How does an antibody grip a surface made largely of loops, where acidic side chains mingle with a few arginines, exposed backbone and small hydrophobic patches? Burying its polar groups strips them of water, a cost that new interactions must repay. That is the problem posed by this site on the ferredoxin subunit of the naphthalene 1,2-dioxygenase system from Bradyrhizobium. All structures and binding effects here are computed; none is measured.

The target sequence: MTDQGTWHDAAALSALSEGEPYGIEIGHHHIALYRVGNEYYATSNICTHAEALLSDGMLDGCEIECPLHMGRFDIRTGEALSSPVEIDIQTYPVRAAGDRLEVCLPA

The starting antibody Fv: VH: QVQLVESGGGVVQPGRSLRLSCAASGFSFKYYSLHWVRQTTGKGLEWVAIIRPDENNKYYADSVKGRLTISRDNSKNTLYLQMNSLRVEDTALYYCARLYYGSSPSSYPRFIWGQGTMVTVSS VL: DIQMTQSPSTLSASVGDRVTITCRASQSISKFLAWYQQKPGKAPNLLIYKASRLQSGVPSRFSGSGSGTEFTLTISSLQPDDFATYYCQQGYELYTFGQGTRVEIK

Predicted structure:
């Protein structure tokens, strides 16, 4: 759904390895990209509990674990799943465009 | 399509050892944490252990620390539970489990289980 | 480990009754509590997550409440399909299940 955002080029699909979070910056946005099987996801790269990058964390199925205090989020929905995180993380729509992944960011 | 098939259960005497296996298929095994959970009529469900994707990151319930060891072989898509110094209270149906996310983004992650393998510890 | 204690252990009720099951944690687990239903010979199924959120496909007669150390599962009008064992499970630090509550239909 493209109701409130603009699509941006994010990364080559070939740069995204299964199970390895990938951090990017677009403007002032810090974005973590994920590949699980043949599906792609994007979240804010900043943990909601403490200043840490989710791209430095461990991906476990569809759960990203913050490297600092090990709180977990569902990368599909942004839902906070365990202590110490209680605030959900922002997610962004993604799409494949040729050999590139694009992400939809708010205006 | 995700399948978890436990094996290796049996009847053993207290103090003996047993190794359980869980053959996994239908998913990219090495990118998921795997769990052992056991069940008895008296205690119900009891979470036993987790091993994270990186094979060395493991956690155990207090009741089994030092006696049970979880491990995995990502090249064989197999989870293991080495059970040493078995006690009568270890008698249970042992399940291999992982989190399942479903096809809908609105589904909350939940455990899914194999059929279990029975371990009976008795004299 | 965080201990989870359910009460009652067994409950007998008639169709149409309001049923309440409680679960107490040995320390605060915030709202990271789930309720599972298990029928004989079947794997447990998730009913409630984050203490009060209904899982997709679960009938609205089920509800959950609580935070911190005390949590409640309520079935507003018991149906024949609700004969089962119910477990609470904390996901705050690792995982712990309660010992279960078996609901029997009179």
């Amino acid at each position: 759904m493209t109701d409130q955002g603009t699509w941006h080029d994010a990364a080559a699909l070939s740069a995204l390895s299964e199970g390895e979070p990938y951090g990017i910056e677009i403007g002032h946005h810090h974005i973590a990209l994920y590949r699980v099987g043949n599906e792609y996801y994007a979240t804010s790269n900043i943990c909601t509990h403490a200043e840490a990058l989710l791209s430095d964390g461990m991906l476990d199925g569809c759960e990203i674990e913050c490297p600092l205090h090990m709180g977990r989020f569902d990368i599909r929905t942004g839902e906070a799943l365990s202590s110490p995180v209680e605030i959900d993380i922002q997610t962004y729509p993604v799409r494949a465009a040729g050999d590139r992944l694009e992400v939809c960011l708010p205006a | 399509q995700v399948q978890l098939v436990e094996s290796g259960g049996g009847v053993v005497q207290p103090g003996r050892s047993l190794r359980l296996s869980c053959a996994a298929s239908g998913f990219s095994f090495k990118y998921y944490s795997l769990h052992w959970v056991r069940q008895t009529t008296g205690k119900g469900l009891e979470w036993v252990a987790i091993i994270r994707p990186d094979e060395n990151n493991k956690y155990y319930a207090d009741s089994v620390k030092g006696r049970l060891t979880i491990s995995r072989d990502n090249s064989k898509n197999t989870l293991y539970l080495q059970m040493n110094s078995l006690r009568v209270e270890d008698t249970a149906l042992y399940y291999c489990a992982r989190l399942y996310y479903g096809s809908s983004p609105s589904s909350y992650p939940r455990f899914i289980w194999g059929q279990g393998t029975m371990v009976t510890v008795s004299s | 480990d965080i201990q989870m204690t359910q009460s009652p252990s067994t409950l007998s009720a008639s169709v149409g009754d309001r049923v309440t099951i409680t679960c107490r944690a040995s320390q605060s687990i915030s709202k990271f509590l789930a309720w599972y239903q298990q029928k004989p010979g079947k794997a447990p199924n998730l009913l409630i997550y984050k203490a009060s959120r209904l899982q997709s496909g679960v009938p609205s007669r089920f509800s959950g409440s609580g935070s911190g150390t005390e949590f409640t599962l309520t079935i507003s009008s018991l149906q024949p399909d609700d004969f089962a064992t119910y477990y609470c499970q904390q996901g705050y630090e690792l995982y712990t299940f309660g010992q279960g509550t078996r609901v029997e239909i009179k």

Binder residues are marked VH or VL and numbered sequentially along each chain, not by an antibody scheme. Each round mutates the template, the best design so far.

## Round 1

Q: What do VH Y31F and VL G91H do to the binder's affinity?

A: They raise predicted affinity, and both enter the template. VL G91 only grazes the target, whereas histidine reaches the backbone of target L81 with a hydrogen bond. VH F31 loses tyrosine's hydrogen bond to the target E18 backbone but still rests against E18 and G19. The histidine bond plausibly helps, though the paired mutations share the credit.

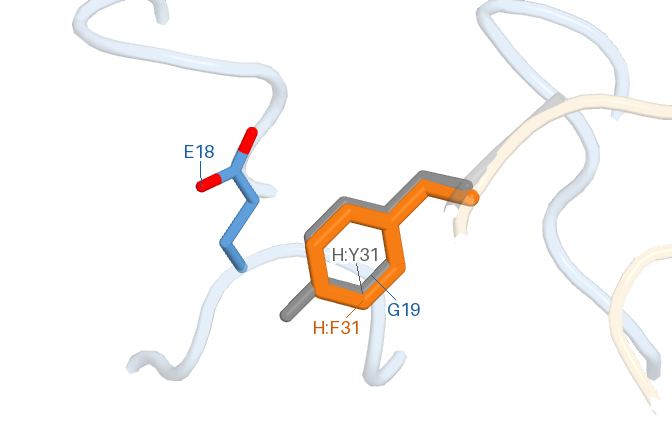
VH Y31F beside target E18 and G19, with the old side chain gray, the new one orange and target residues blue. In every panel, a dashed line is a polar contact in that particular model; the text goes by what most predictions agree on, which may be fewer bonds.

## Round 2

Q: What's the likely effect of VH Y32N with VL F32W?

A: Likely a loss in binding, so the template stays. The small asparagine gives up the packing of VH Y32 against target G61. VL W32 covers target A80 through S83, but nearby VL Y92 loses its hydrogen bonds to S83. Either loss could be responsible.

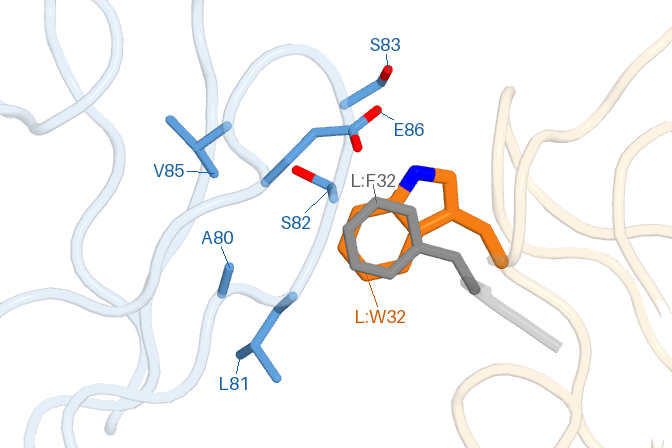
VL F32W with target A80, L81, S82, S83, V85 and E86.

## Round 3

Q: Does VL Y49Q bring about stronger binding than the template's?

A: Yes, stronger binding is predicted, and the mutation is kept. This framework tyrosine brushes target E79, while glutamine makes no lasting contact. VH Y108 also loses its packing with target L81, and VL K50 its salt bridge to target E79. The contacts do not explain the gain.

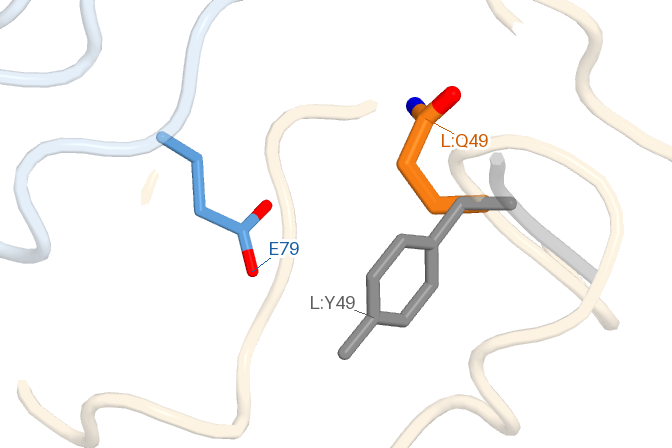
VL Y49Q near target E79.

## Round 4

Q: Does the variant with VL F32Y and VL K50D gain or lose affinity?

A: It loses a great deal of predicted affinity and is dropped. In the template, VL F32 lies against target A80, L81 and S82, while VL K50 bonds to the A80 backbone and pairs with target D88. The variant cannot be placed reliably, so repulsion between the new aspartate and this acidic patch is only an inference.

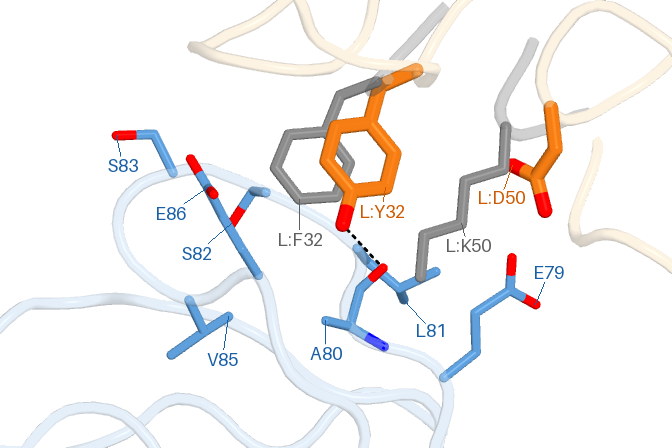
VL F32Y and K50D with target E79 through S83, V85 and E86.

## Round 5

Q: What do VH S104T and VL S30G do to affinity?

A: They lower computed affinity, and neither is kept. VH T104 preserves the backbone hydrogen bond to target R76. Glycine, however, has no hydroxyl to maintain the bond from VL S30 to target E86, a plausible source of the loss.

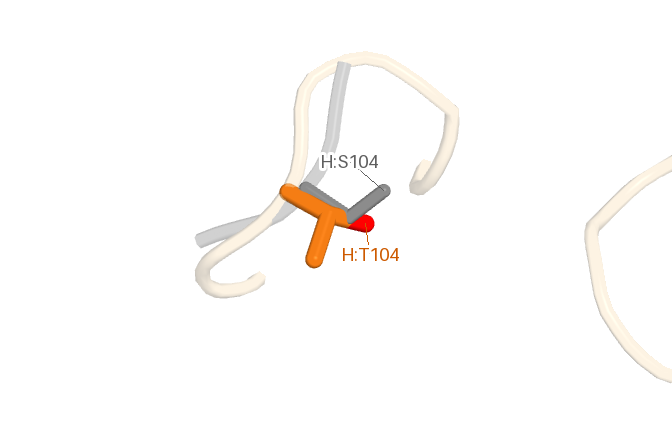
VH S104T, with no target residue close enough to draw.

## Round 6

Q: What's the likely effect of VH Y101I with VL Y92W?

A: Likely a large loss in binding, so the template stands. VH Y101 lies across target G61, C62, E63 and R76 and hydrogen-bonds to E63, while VL Y92 holds target S83. Isoleucine lacks tyrosine's ring and hydroxyl, but no dependable structure emerges to show which mutation does the damage.

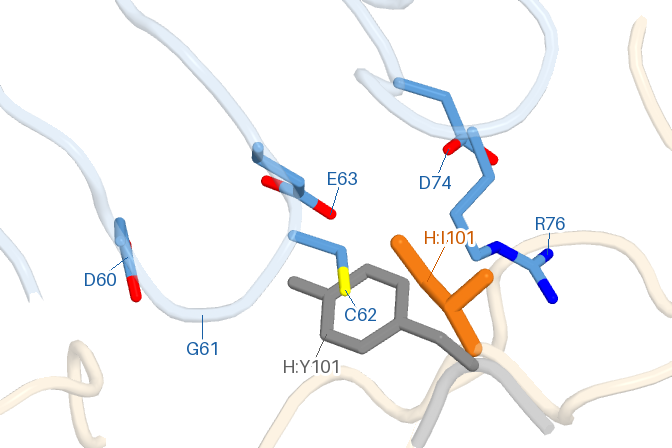
VH Y101I among target D60 through E63, D74 and R76.

## Round 7

Q: Do VH Y108H and VL Y92R bring about stronger binding?

A: No, predicted binding weakens sharply, and both are discarded. VH 108 remains at the fringe of target R76 and E79, and VL R92 keeps tyrosine's contacts with target S83. VL F32 shifts from target A80 toward S83, but these modest changes hardly explain so large a drop.

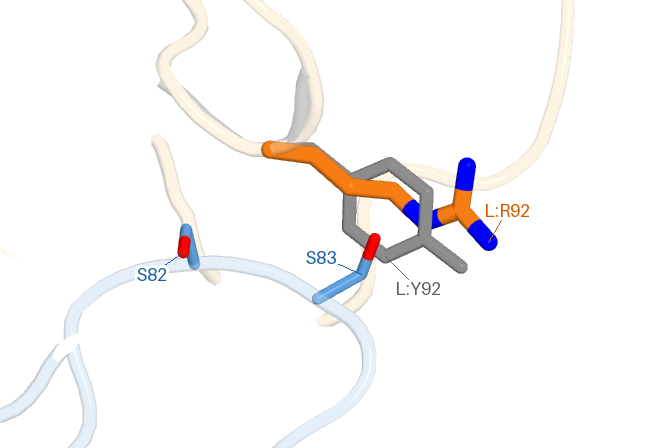
VL Y92R beside target S82 and S83.

## Round 8

Q: Does the variant with VH L99K and VH S107E gain or lose affinity?

A: It gains predicted affinity and becomes the template. In CDR-H3, leucine scarcely reaches target E63, whereas lysine forms a salt bridge with it, despite the positive target R72 nearby. VH E107 retains the backbone bond to target R76, though VH G102 loses its own. The new charge pair is a reasonable explanation, but neither mutation is tested alone.

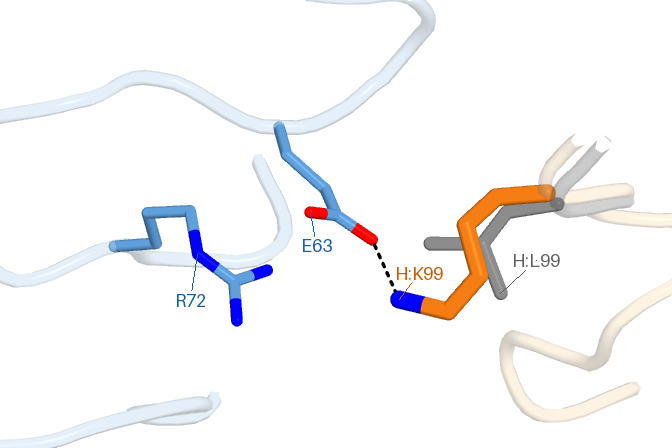
VH L99K with target E63 and R72.

## Round 9

Q: What does VH P53I do to affinity?

A: Nothing meaningful; predicted affinity holds steady and proline stays. This CDR-H2 proline rests on target M58 and D60, and isoleucine keeps only M58. VH Y101 gains a hydrogen bond to the target D60 backbone, which may compensate.

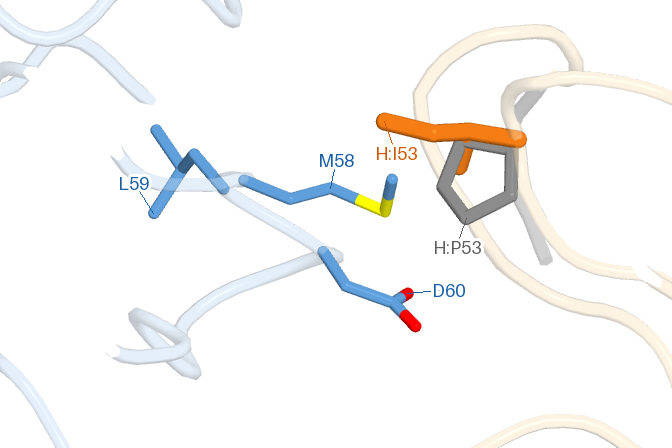
VH P53I beside target M58, L59 and D60.

## Round 10

Q: What's the likely effect of VH P53L?

A: Likely no real change, and the template is retained. Leucine meets target M58 and D60 just as proline does, suggesting that several nonpolar shapes serve equally here.

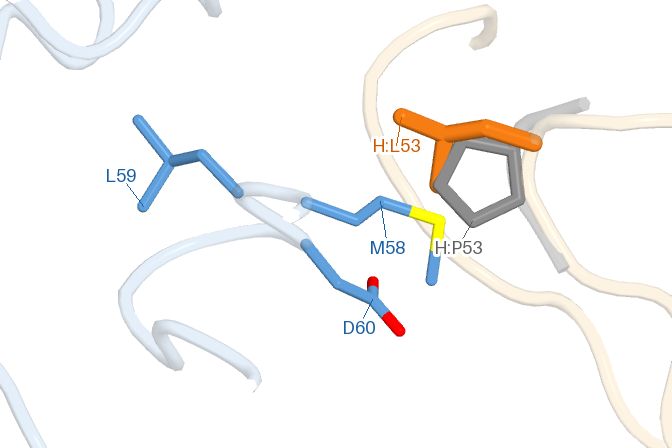
VH P53L beside target M58, L59 and D60.

## Round 11

Q: Do VL S30E and VL K50Y bring about stronger binding?

A: No, modelled binding weakens greatly, and the pair is dropped. VL E30 replaces a hydrogen bond to target E86 with a meeting of negative charges. VL Y50 leans on target E79 and L81 but forfeits lysine's bonds to target A80 and D88. Both changes appear poorly matched to an acidic surface.

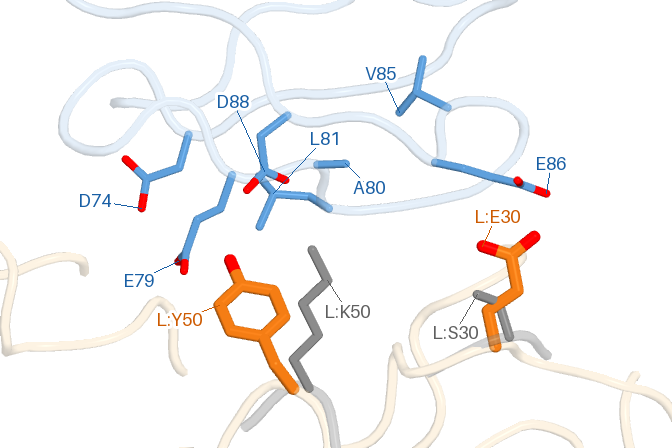
VL K50Y and S30E with target residues including E79, A80, L81, E86 and D88.

## Round 12

Q: Does the VL H91V variant gain or lose affinity?

A: It loses much of its predicted affinity, so histidine stays. Valine only skims target L81 and S82, and its side chain cannot hydrogen-bond to the L81 backbone. This single mutation supports the idea that histidine's bond matters.

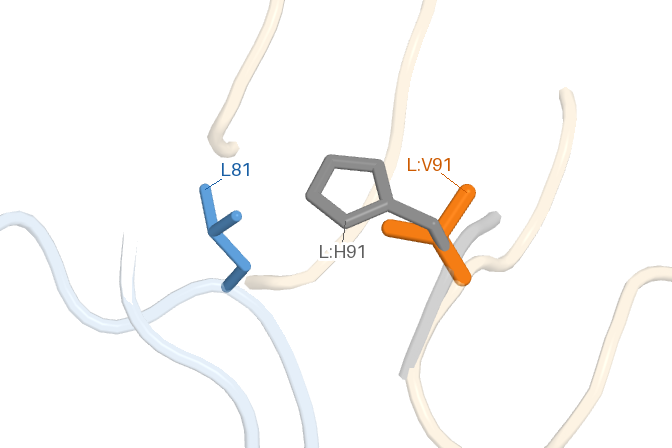
VL H91V next to target L81.

## Round 13

Q: What do VH Y101R and VL Y92H do to affinity?

A: They lower predicted affinity steeply, and neither is kept. They replace the tyrosine spanning target G61 to E63 and R76, and the one at target S83. The resulting complex is too uncertain to read, although arginine near target R76 might suffer repulsion.

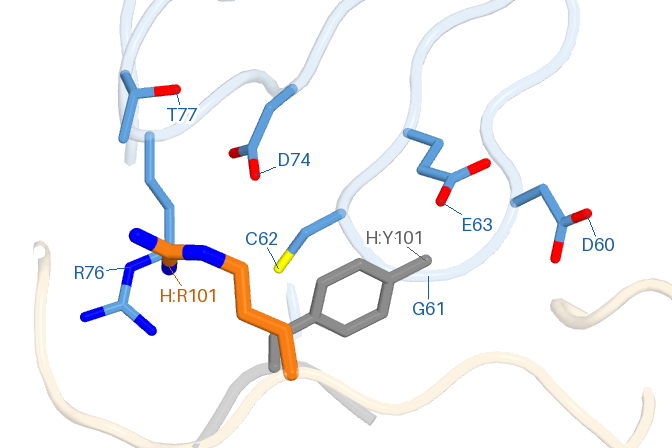
VH Y101R among target D60 through E63, D74, R76 and T77.

## Round 14

Q: What's the likely effect of VL F32V?

A: Likely a large loss in binding, so phenylalanine remains. Its CDR-L1 ring covers target A80, L81 and S82, while valine hardly reaches L81. VL K50 also loses its salt bridge to target D88, and VL Y92 a hydrogen bond to target S83. The ring may therefore help seat its neighbours.

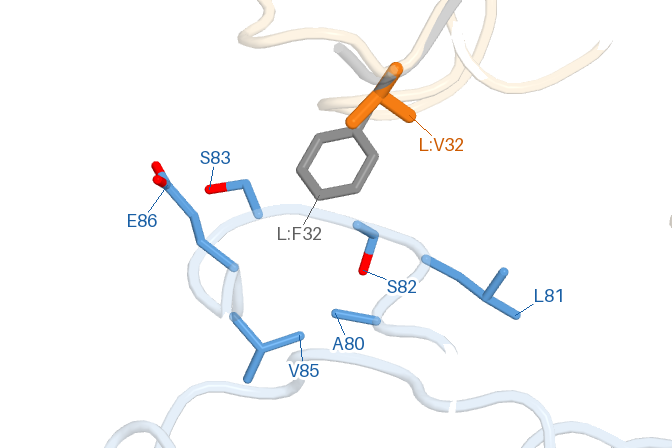
VL F32V with target A80 through S83, V85 and E86.

## Round 15

Q: Do VH F31W and VL F32Q bring about stronger binding?

A: No, computed binding is far weaker, and the template stands. VH W31 keeps the same contacts with target E18, G19 and G61. VL Q32 gains a hydrogen bond to the target A80 backbone but retains packing only with L81. A polar bond may be a poor substitute for the ring's coverage, though tryptophan could also cost something.

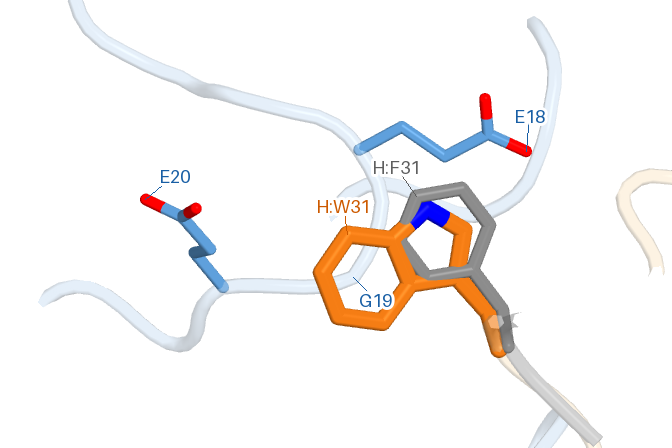
VH F31W beside target E18, G19 and E20.

## Round 16

Q: Does the variant with VL R53K and VL Y92W gain or lose affinity?

A: It gains predicted affinity, and both mutations are kept. VL K53 preserves the salt bridge to target E79 and adds packing there. VL W92 keeps the backbone bonds to target S83 while its larger ring spreads over S82, P84 and E86. Either may contribute. Tryptophan's acceptance here also points to VH Y101I as the likelier problem in round 6.

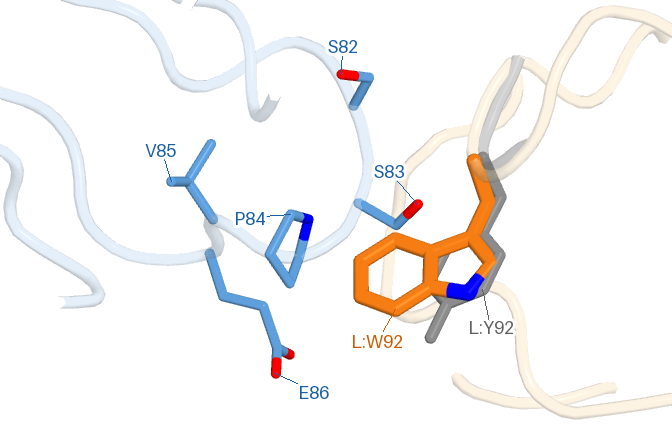
VL Y92W along target S82 through E86.

## The final design

The round 16 design is the best overall, with predicted binding far better than the start's. It carries VH Y31F, L99K and S107E, and VL Y49Q, R53K, G91H and Y92W.

Its sequence: VH: QVQLVESGGGVVQPGRSLRLSCAASGFSFKFYSLHWVRQTTGKGLEWVAIIRPDENNKYYADSVKGRLTISRDNSKNTLYLQMNSLRVEDTALYYCARKYYGSSPSEYPRFIWGQGTMVTVSS VL: DIQMTQSPSTLSASVGDRVTITCRASQSISKFLAWYQQKPGKAPNLLIQKASKLQSGVPSRFSGSGSGTEFTLTISSLQPDDFATYYCQQHWELYTFGQGTRVEIK

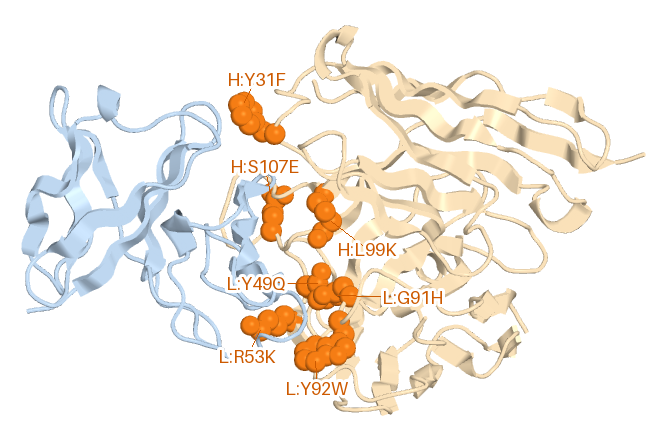
The final complex, with the target pale blue, the binder pale orange and side chains that differ from the start as orange spheres.

Along the target loop from A80 to E86, the predictions favor rings combined with hydrogen bonds to the backbone: phenylalanine at VL 32, histidine at VL 91 and tryptophan at VL 92. The first two have the clearest support, from single mutations. Across the site, they favor tyrosine at VH 101, spanning target G61 to E63 and R76.

The favored design meets the target's acids with lysines or hydroxyls: VL K50 at D88, VL K53 at E79, VH K99 at E63, VL S30 at E86 and VH S33 at D60. VH 53 accepts proline, isoleucine or leucine alike.

The predictions argue against valine at VL 32 or VL 91. Less certainly, since the evidence comes from paired mutations, they also argue against other replacements for VL F32, acids at VL 30 or VL 50, arginine or histidine at VL 92, and giving up VH Y101.